Side-chain swaps in a nanobody against a fungal HPt domain

The target was an HPt domain-containing protein from Pezizomycotina, and the sequence used may represent just one of its domains.

Target sequence: MDDDEEEREFSKSIVFGFFEQAEQTFEEMKEALDKSDLAALASLGHFLKGSSATLGLTKVKDSCERIQHFGQKKDESGTVDEPDAAVCLKRIRETLKEVKEQYQEVEGVLRKFYA

The binder was a nanobody, numbered sequentially along its chain rather than by an antibody scheme.

Starting nanobody: QVQLVESGGGLVQAGDSLRLSCAASGRTFHLLASGWFRQALGKEREFVAVIRRVDGYTYYTDSVKGRFTISRDNAKNTVYLQMNSLKPEDTAVYYCARIENLLNLRGREPEDYDYWGQGTQVTVSS

The predicted pose of the binder on its target:
């Protein structure tokens, strides 16, 4: 029915909006890492965590939360300080690789679903 | 961190055309949809049109269908409202608005929008 097609097109627009937001955020994270900008990395992690939570993408959300915590100079849990910025940046670099892989897996599934 | 500036308003005669522009600046890459609303003196702000960035979907309120066209230029971070065959009833302050929140991409209600311009006056005399 037209209503079912409209609702599916709407859900597709949400998912593809997320793809656009995620890919741009990853590029900004790469640039922030090159500049050692922990505050920017915390902000970017927080943003993508929220977008990922909207779609129920738990692995991506949790990895973005870890990036947020490391950018705030905290440990993975966000409750213990990690004052060494170099350690925080290394952990963010490792986590960014993980979240890109998690994202690519989900992107492939979702693109096939909406193809 | 997003600023929206409308331009192109003015005083015109019934039957004339106007083109409104809305330029966005700041951190704009997360913006997913753009809309126009209008508010006539003594009335509530009402939806006019919306365009989604990802798929180009557009939707218009009934009273402007066939006369108004919403469009975008992503390179300039600018959204337009082409208003043809203007009527005195179209007299209002026109506001542009943008959506960042994925859950609000329907864009039919003011509450769906995260950023608003200050408005531009359109006056159509008979």
């Amino acid at each position: 029915m037209d209503d079912d097609e409209e609702e599916r097109e709407f859900s597709k627009s949400i998912v593809f909006g997320f793809f656009e937001q995620a890919e741009q955020t990853f590029e900004e994270m790469k640039e922030a890492l090159d500049k050692s900008d922990l505050a920017a990395l915390a902000s970017l992690g927080h943003f993508l965590k929220g977008s990922s939570a909207t779609l129920g993408l738990t692995k991506v959300k949790d990895s973005c939360e870890r990036i947020q915590h490391f950018g705030q100079k905290k440990d993975e849990s966000g409750t213990v300080d990690e004052p060494d910025a170099a350690v925080c940046l290394k952990r963010i670099r490792e986590t960014l690789k993980e979240v890109k892989e998690q994202y690519q897996e989900v992107e492939g599934v979702l693109r096939k679903f909406y193809a | 961190q997003v600023q929206l500036v409308e331009s192109g308003g003015g005083l015109v005669q019934a039957g004339d055309s106007l083109r409104l522009s809305c330029a966005a600046s700041g951190r704009t890459f997360h913006l997913l949809a753009s809309g126009w609303f209008r508010q006539a003196l003594g009335k509530e702000r009402e939806f006019v049109a919306v365009i989604r960035r990802v798929d180009g979907y557009t939707y218009y309120t009934d009273s402007v269908k066939g006369r108004f066209t919403i469009s975008r230029d992503n390179a300039k971070n600018t959204v337009y409202l082409q208003m043809n065959s203007l009527k005195p009833e179209d007299t209002a302050v026109y506001y542009c608005a943008r959506i960042e929140n994925l859950l609000n991409l329907r864009g039919r209600e003011p509450e769906d929008y995260d950023y608003w311009g200050q408005g531009t006056q359109v006056t159509v005399s008979s």

The site lay on the target's helices. It combined nonpolar residues (F10, I14, F16, F18 and F47) around G17 with polar ones such as Q21 and Q24 and the acidic E20, E28 and E31. All three of the nanobody's binding loops, CDR1 to CDR3, touched it. Every structure and outcome here was computed, and nothing was measured. Each variant was made from the best design so far, called the working design, and compared with it.

1. E100Q/L102W, both in CDR3, greatly reduced predicted binding. The binder's E100 had made a backbone hydrogen bond to target Q21 and rested against F47, while its L102 had nestled among target I14, G17, F18, Q21 and S51. The variant could not be docked reliably, so its new contacts were unknown. Tryptophan may have been too bulky for the leucine's place, but the loss could not be assigned to either swap.

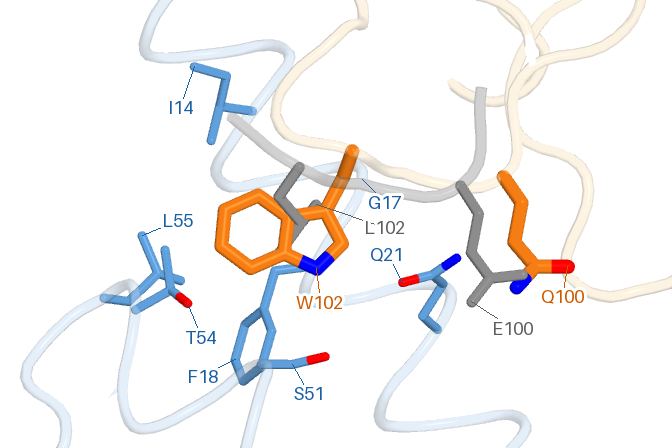
L102W and E100Q are shown with old side chains in gray, new ones in orange and target residues, including I14, F18 and Q21, in blue. Throughout, dashed lines are the polar contacts of just the one model drawn; some don't hold up in repeat predictions, and the text doesn't count them.

2. With V54K/L102H, predicted affinity fell steeply. The binder's V54, in CDR2, had lain against target F16. Both swaps put polar groups where aliphatic side chains had met largely nonpolar surface, which may have been costly. No dependable model of the complex emerged to separate their effects.

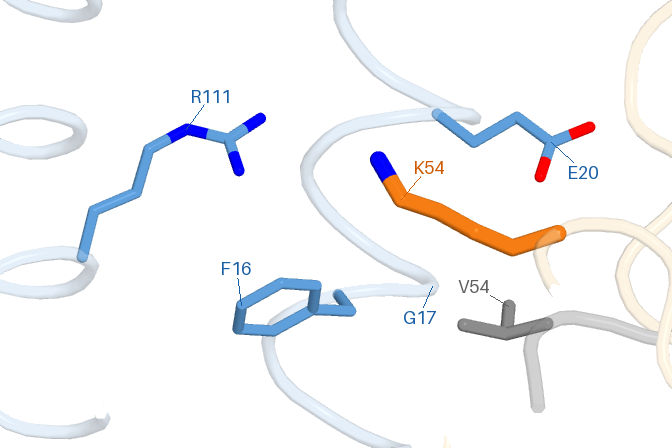
V54K is shown with target F16, G17 and E20.

3. F29D, in CDR1, was predicted to be strongly deleterious. The phenylalanine had packed against target Q24 and E28. Aspartate still touched Q24 but brought its negative charge close to that of E28, so repulsion, perhaps together with the loss of the ring, was the likely cause.

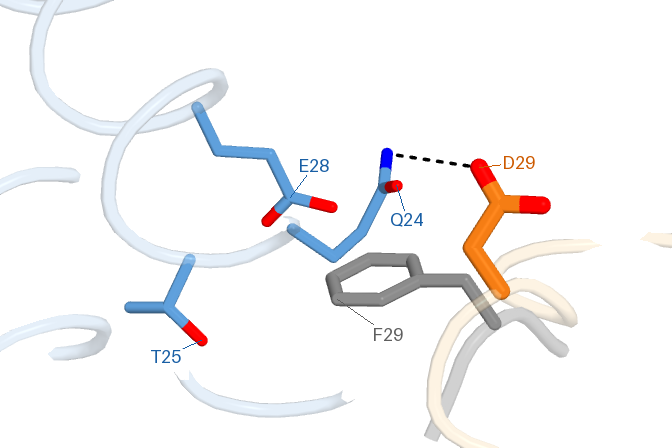
F29D is shown with target Q24, T25 and E28.

4. Computed binding went down sharply with L102Y, in CDR3. The leucine's fit against target I14, G17 and F18 gave way to an uncertain placement of the whole nanobody. This lone swap showed that a change at binder position 102 was enough to upset the model, plausibly because a long, rigid ring tipped with a hydroxyl suited the nonpolar patch poorly.

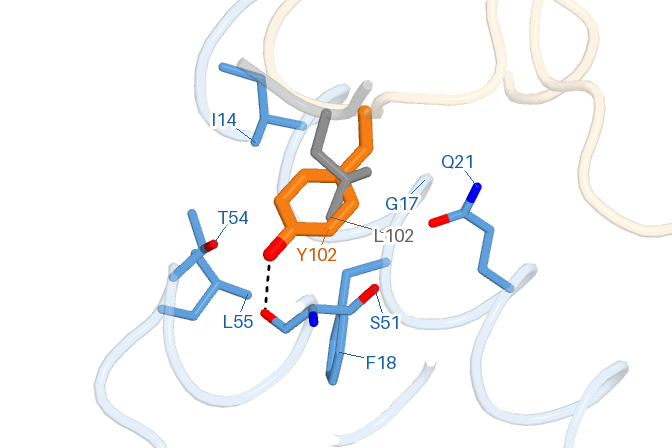
L102Y is shown with target I14, G17, F18 and S51.

5. H30F/L102F reduced predicted binding. In CDR1, F30 retained the histidine's contact with target F47 and its hydrogen bond to Q21, which used the backbone. In CDR3, F102 lost target Q21 but reached T54 and L55. Elsewhere the binder's L32 gained target E20, while its E100 left F47 and its L105 left F10 and I14. A ring could thus be accommodated at 102, possibly by displacing the rest of the loop, although H30F may have shared in the loss.

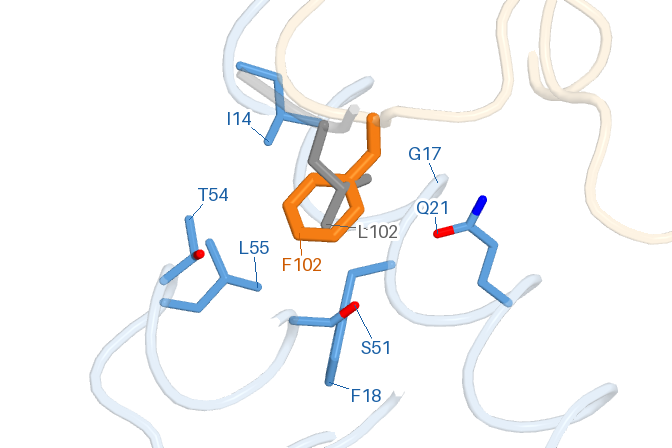
L102F is shown with target I14, F18, T54 and L55.

6. Predicted affinity dropped far with V54S/R106L. The binder's V54 had supplied CDR2 packing on target F16, and its R106, in CDR3, had formed a salt bridge with target E7 while lying against F10. Serine offers less nonpolar surface and leucine has no charge, so two anchors may have weakened at once. The modelled complex was too uncertain to show what remained.

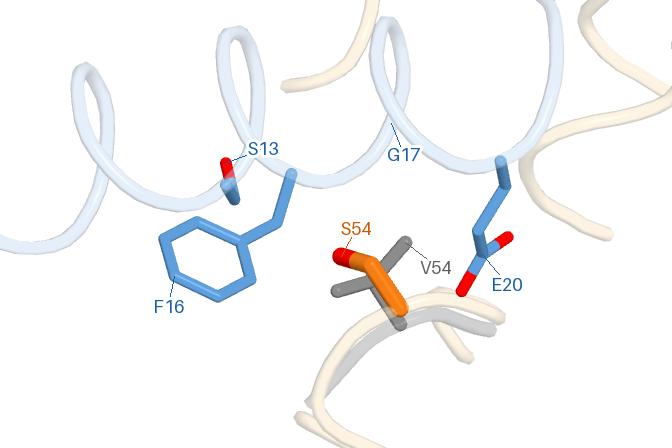
V54S is shown with target S13, F16, G17 and E20.

7. R106L on its own was predicted to be deleterious. Leucine preserved the CDR3 contact with target F10 but could not pair with E7. The binder's H30 gained packing on target T25 and a hydrogen bond to E28, evidently without making up the difference. The loss was milder than in the preceding variant, suggesting that V54S had added a cost there.

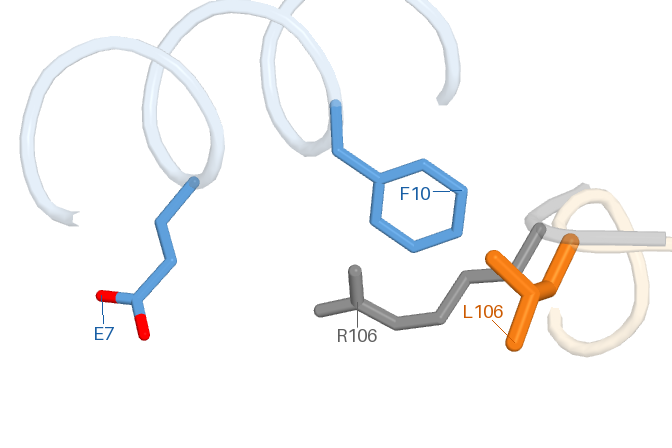
R106L is shown with target E7 and F10.

8. F29H/L102V left predicted binding essentially unchanged, and the starting sequence remained the working design. In CDR1, histidine kept target Q24 and lost E28. In CDR3, the shorter valine held on to target I14 and F18 but no longer reached G17, Q21 or S51. Staying aliphatic and covering those two nonpolar residues may have been sufficient at 102, though the swaps could also have offset each other.

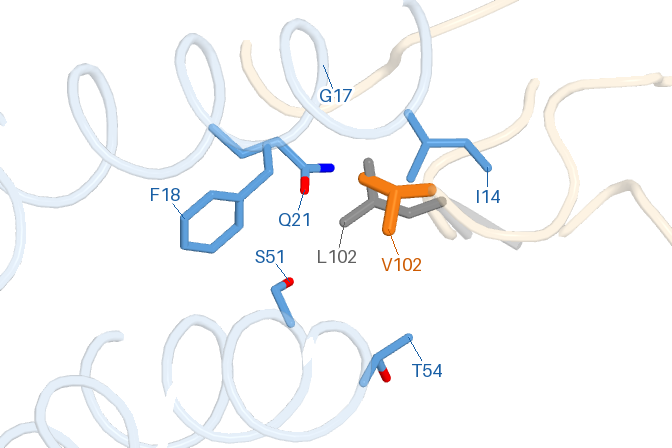
L102V is shown with target I14, G17, F18 and Q21.

9. With R106Y, in CDR3, predicted binding was greatly reduced. Like leucine, tyrosine lacked the charge with which arginine had bridged to target E7, but this time the nanobody found no reliable position. A stiff ring may have fitted poorly beside target F10, although no contacts were available to confirm this.

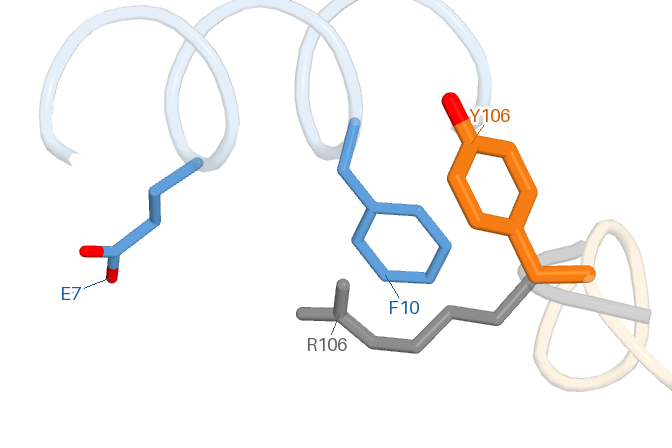
R106Y is shown with target E7 and F10.

10. V54M/L105M was predicted to be neutral and was not carried forward. In CDR2, methionine touched target E20 where valine had touched F16. In CDR3, M105 kept the leucine's contact with target I14 and exchanged F10 for S13. Flexible, nonpolar side chains seemed able to find alternative packing, with no net gain.

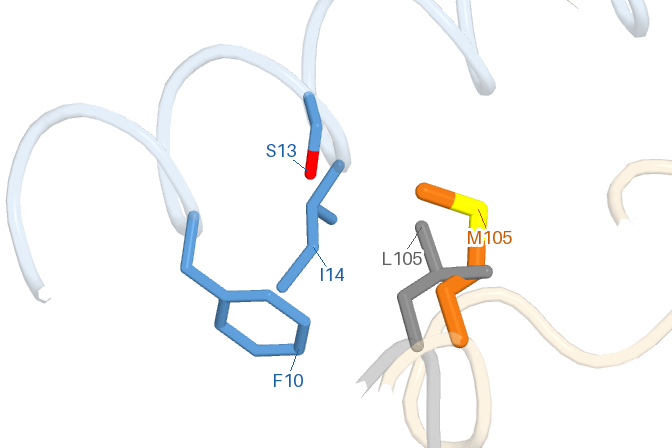
L105M is shown with target F10, S13 and I14.

11. Computed binding went down heavily with R27S/L105T. The binder's R27, in CDR1, had formed a salt bridge with target E28, and its L105, in CDR3, had covered target F10 and I14. Short, uncharged polar residues were unlikely to fill either role. With no trustworthy arrangement of the complex, it was unclear which loss mattered more.

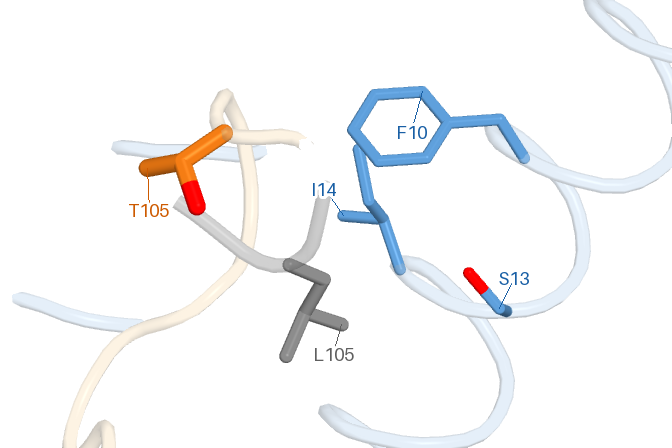
L105T is shown with target F10, S13 and I14, with the variant laid onto the earlier design's pose.

12. V54F/E111S improved predicted binding and became the working design. Where valine in CDR2 had met only target F16, phenylalanine spread across S13, F16, G17 and E20. Glycine has no side chain, so target G17 probably left room for a flat ring to lie close to the helix. The binder's F29 also gained target L44, while its L105 lost I14. Binder position 111, in CDR3, made no lasting target contact before or after. The contacts therefore pointed to V54F, but an indirect contribution from E111S could not be excluded.

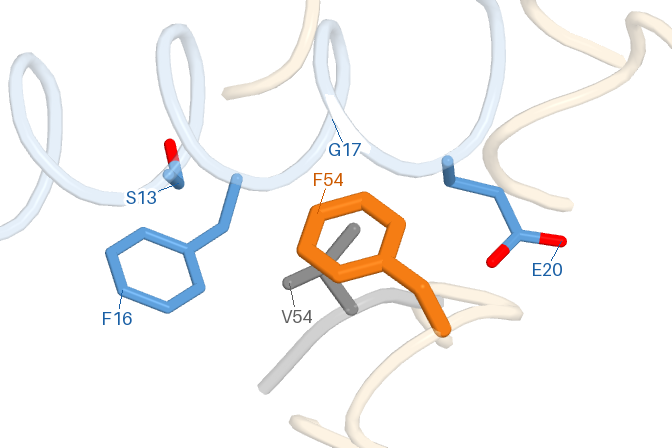
V54F is shown with target S13, F16, G17 and E20.

13. Predicted affinity rose with F29R, in CDR1, and the swap was added to the working design. The phenylalanine had by then been lying against target Q24, T25, E28 and L44. Arginine kept the packing on Q24 and E28, hydrogen-bonded to Q24 and formed a salt bridge with E31. The binder's nearby R27 gained a hydrogen bond to target T25 and packing on E28 and F47. A long, positive side chain apparently complemented this acidic stretch, consistent with the opposite result for aspartate.

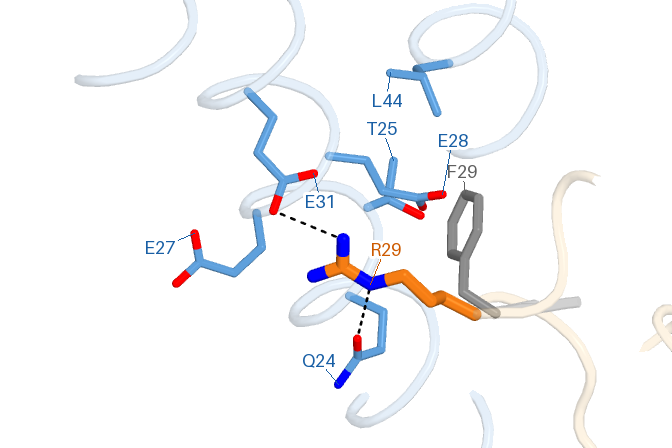
F29R is shown with target Q24, E28 and E31.

14. H30Q, in CDR1, was predicted to be deleterious. Glutamine retained the backbone bond to target Q21 and the contact with F47, and added hydrogen bonds to T25 and E28. The binder's E100 also touched target F47 again. However, its R27 lost the bond to target T25 and the packing on E28, and its R29 lost the bond to Q24. Glutamine may have competed with R27 for the same partners, so that its new bonds came at its neighbors' expense.

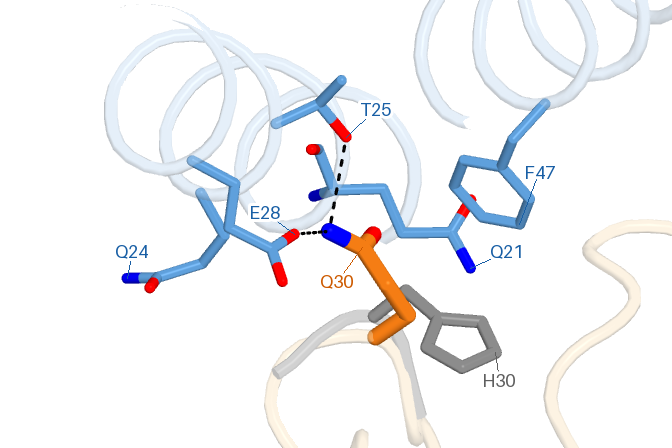
H30Q is shown with target Q21, T25, E28 and F47.

15. With F54G, in CDR2, computed binding went down. The ring's broad contact with target S13, F16, G17 and E20 shrank to a glancing touch on E20. The binder's R29 gained a salt bridge with target E28 but lost its bond to Q24. Lost packing was the simplest explanation, though glycine might also have loosened the loop.

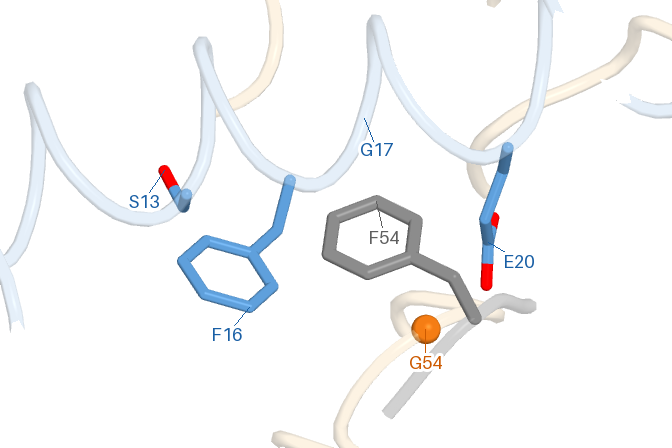
F54G is shown with target S13, F16, G17 and E20.

16. F54S reduced predicted binding. Serine, too, only grazed target E20, leaving S13, F16 and G17 without the ring's cover. Since serine lacks glycine's unusual backbone freedom, the two results together suggested that the missing side-chain surface was what mattered at this CDR2 position.

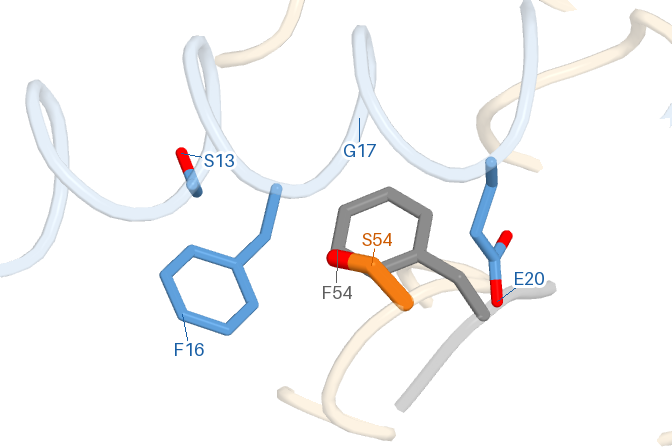
F54S is shown with target S13, F16, G17 and E20.

The best design overall was variant 13, which carried F29R/V54F/E111S. Its predicted binding was greatly improved over the start, and its interface was modelled with confidence.

Final nanobody: QVQLVESGGGLVQAGDSLRLSCAASGRTRHLLASGWFRQALGKEREFVAVIRRFDGYTYYTDSVKGRFTISRDNAKNTVYLQMNSLKPEDTAVYYCARIENLLNLRGREPSDYDYWGQGTQVTVSS

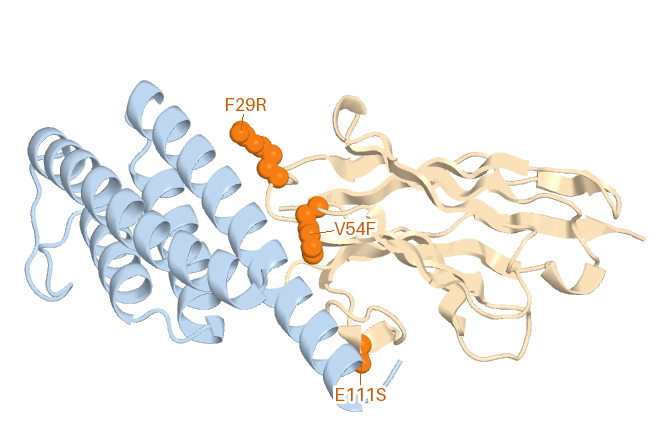
The final complex is shown with the target in pale blue, the binder in pale orange and the side chains that differ from the start as orange spheres.

For this target, the predictions favored positive charge in CDR1 and well-fitted nonpolar side chains in CDR2 and CDR3. Arginines at binder positions 27 and 29 paired with target E28 and E31, and histidine at 30 bonded to Q21 through its backbone while leaving them room. At binder position 54, a broad aromatic ring suited the surface around target F16 and G17, next to the untested salt bridge from binder R53 to target E20. Position 102 favored an aliphatic residue against target F18, either leucine or possibly valine, and 105 appeared to accept leucine or methionine, on evidence from paired swaps alone. Arginine remained the preferred residue at binder position 106, beside target F10, although its salt bridge to E7 was absent from the final model.

The predictions argued against an acid at binder position 29, glutamine at 30, very small residues at 54, rings at 102 (most clearly tyrosine), and leucine or tyrosine at 106. They also favored judging a swap by its effect on the whole interface, since extra contacts at one position could coincide with losses next door.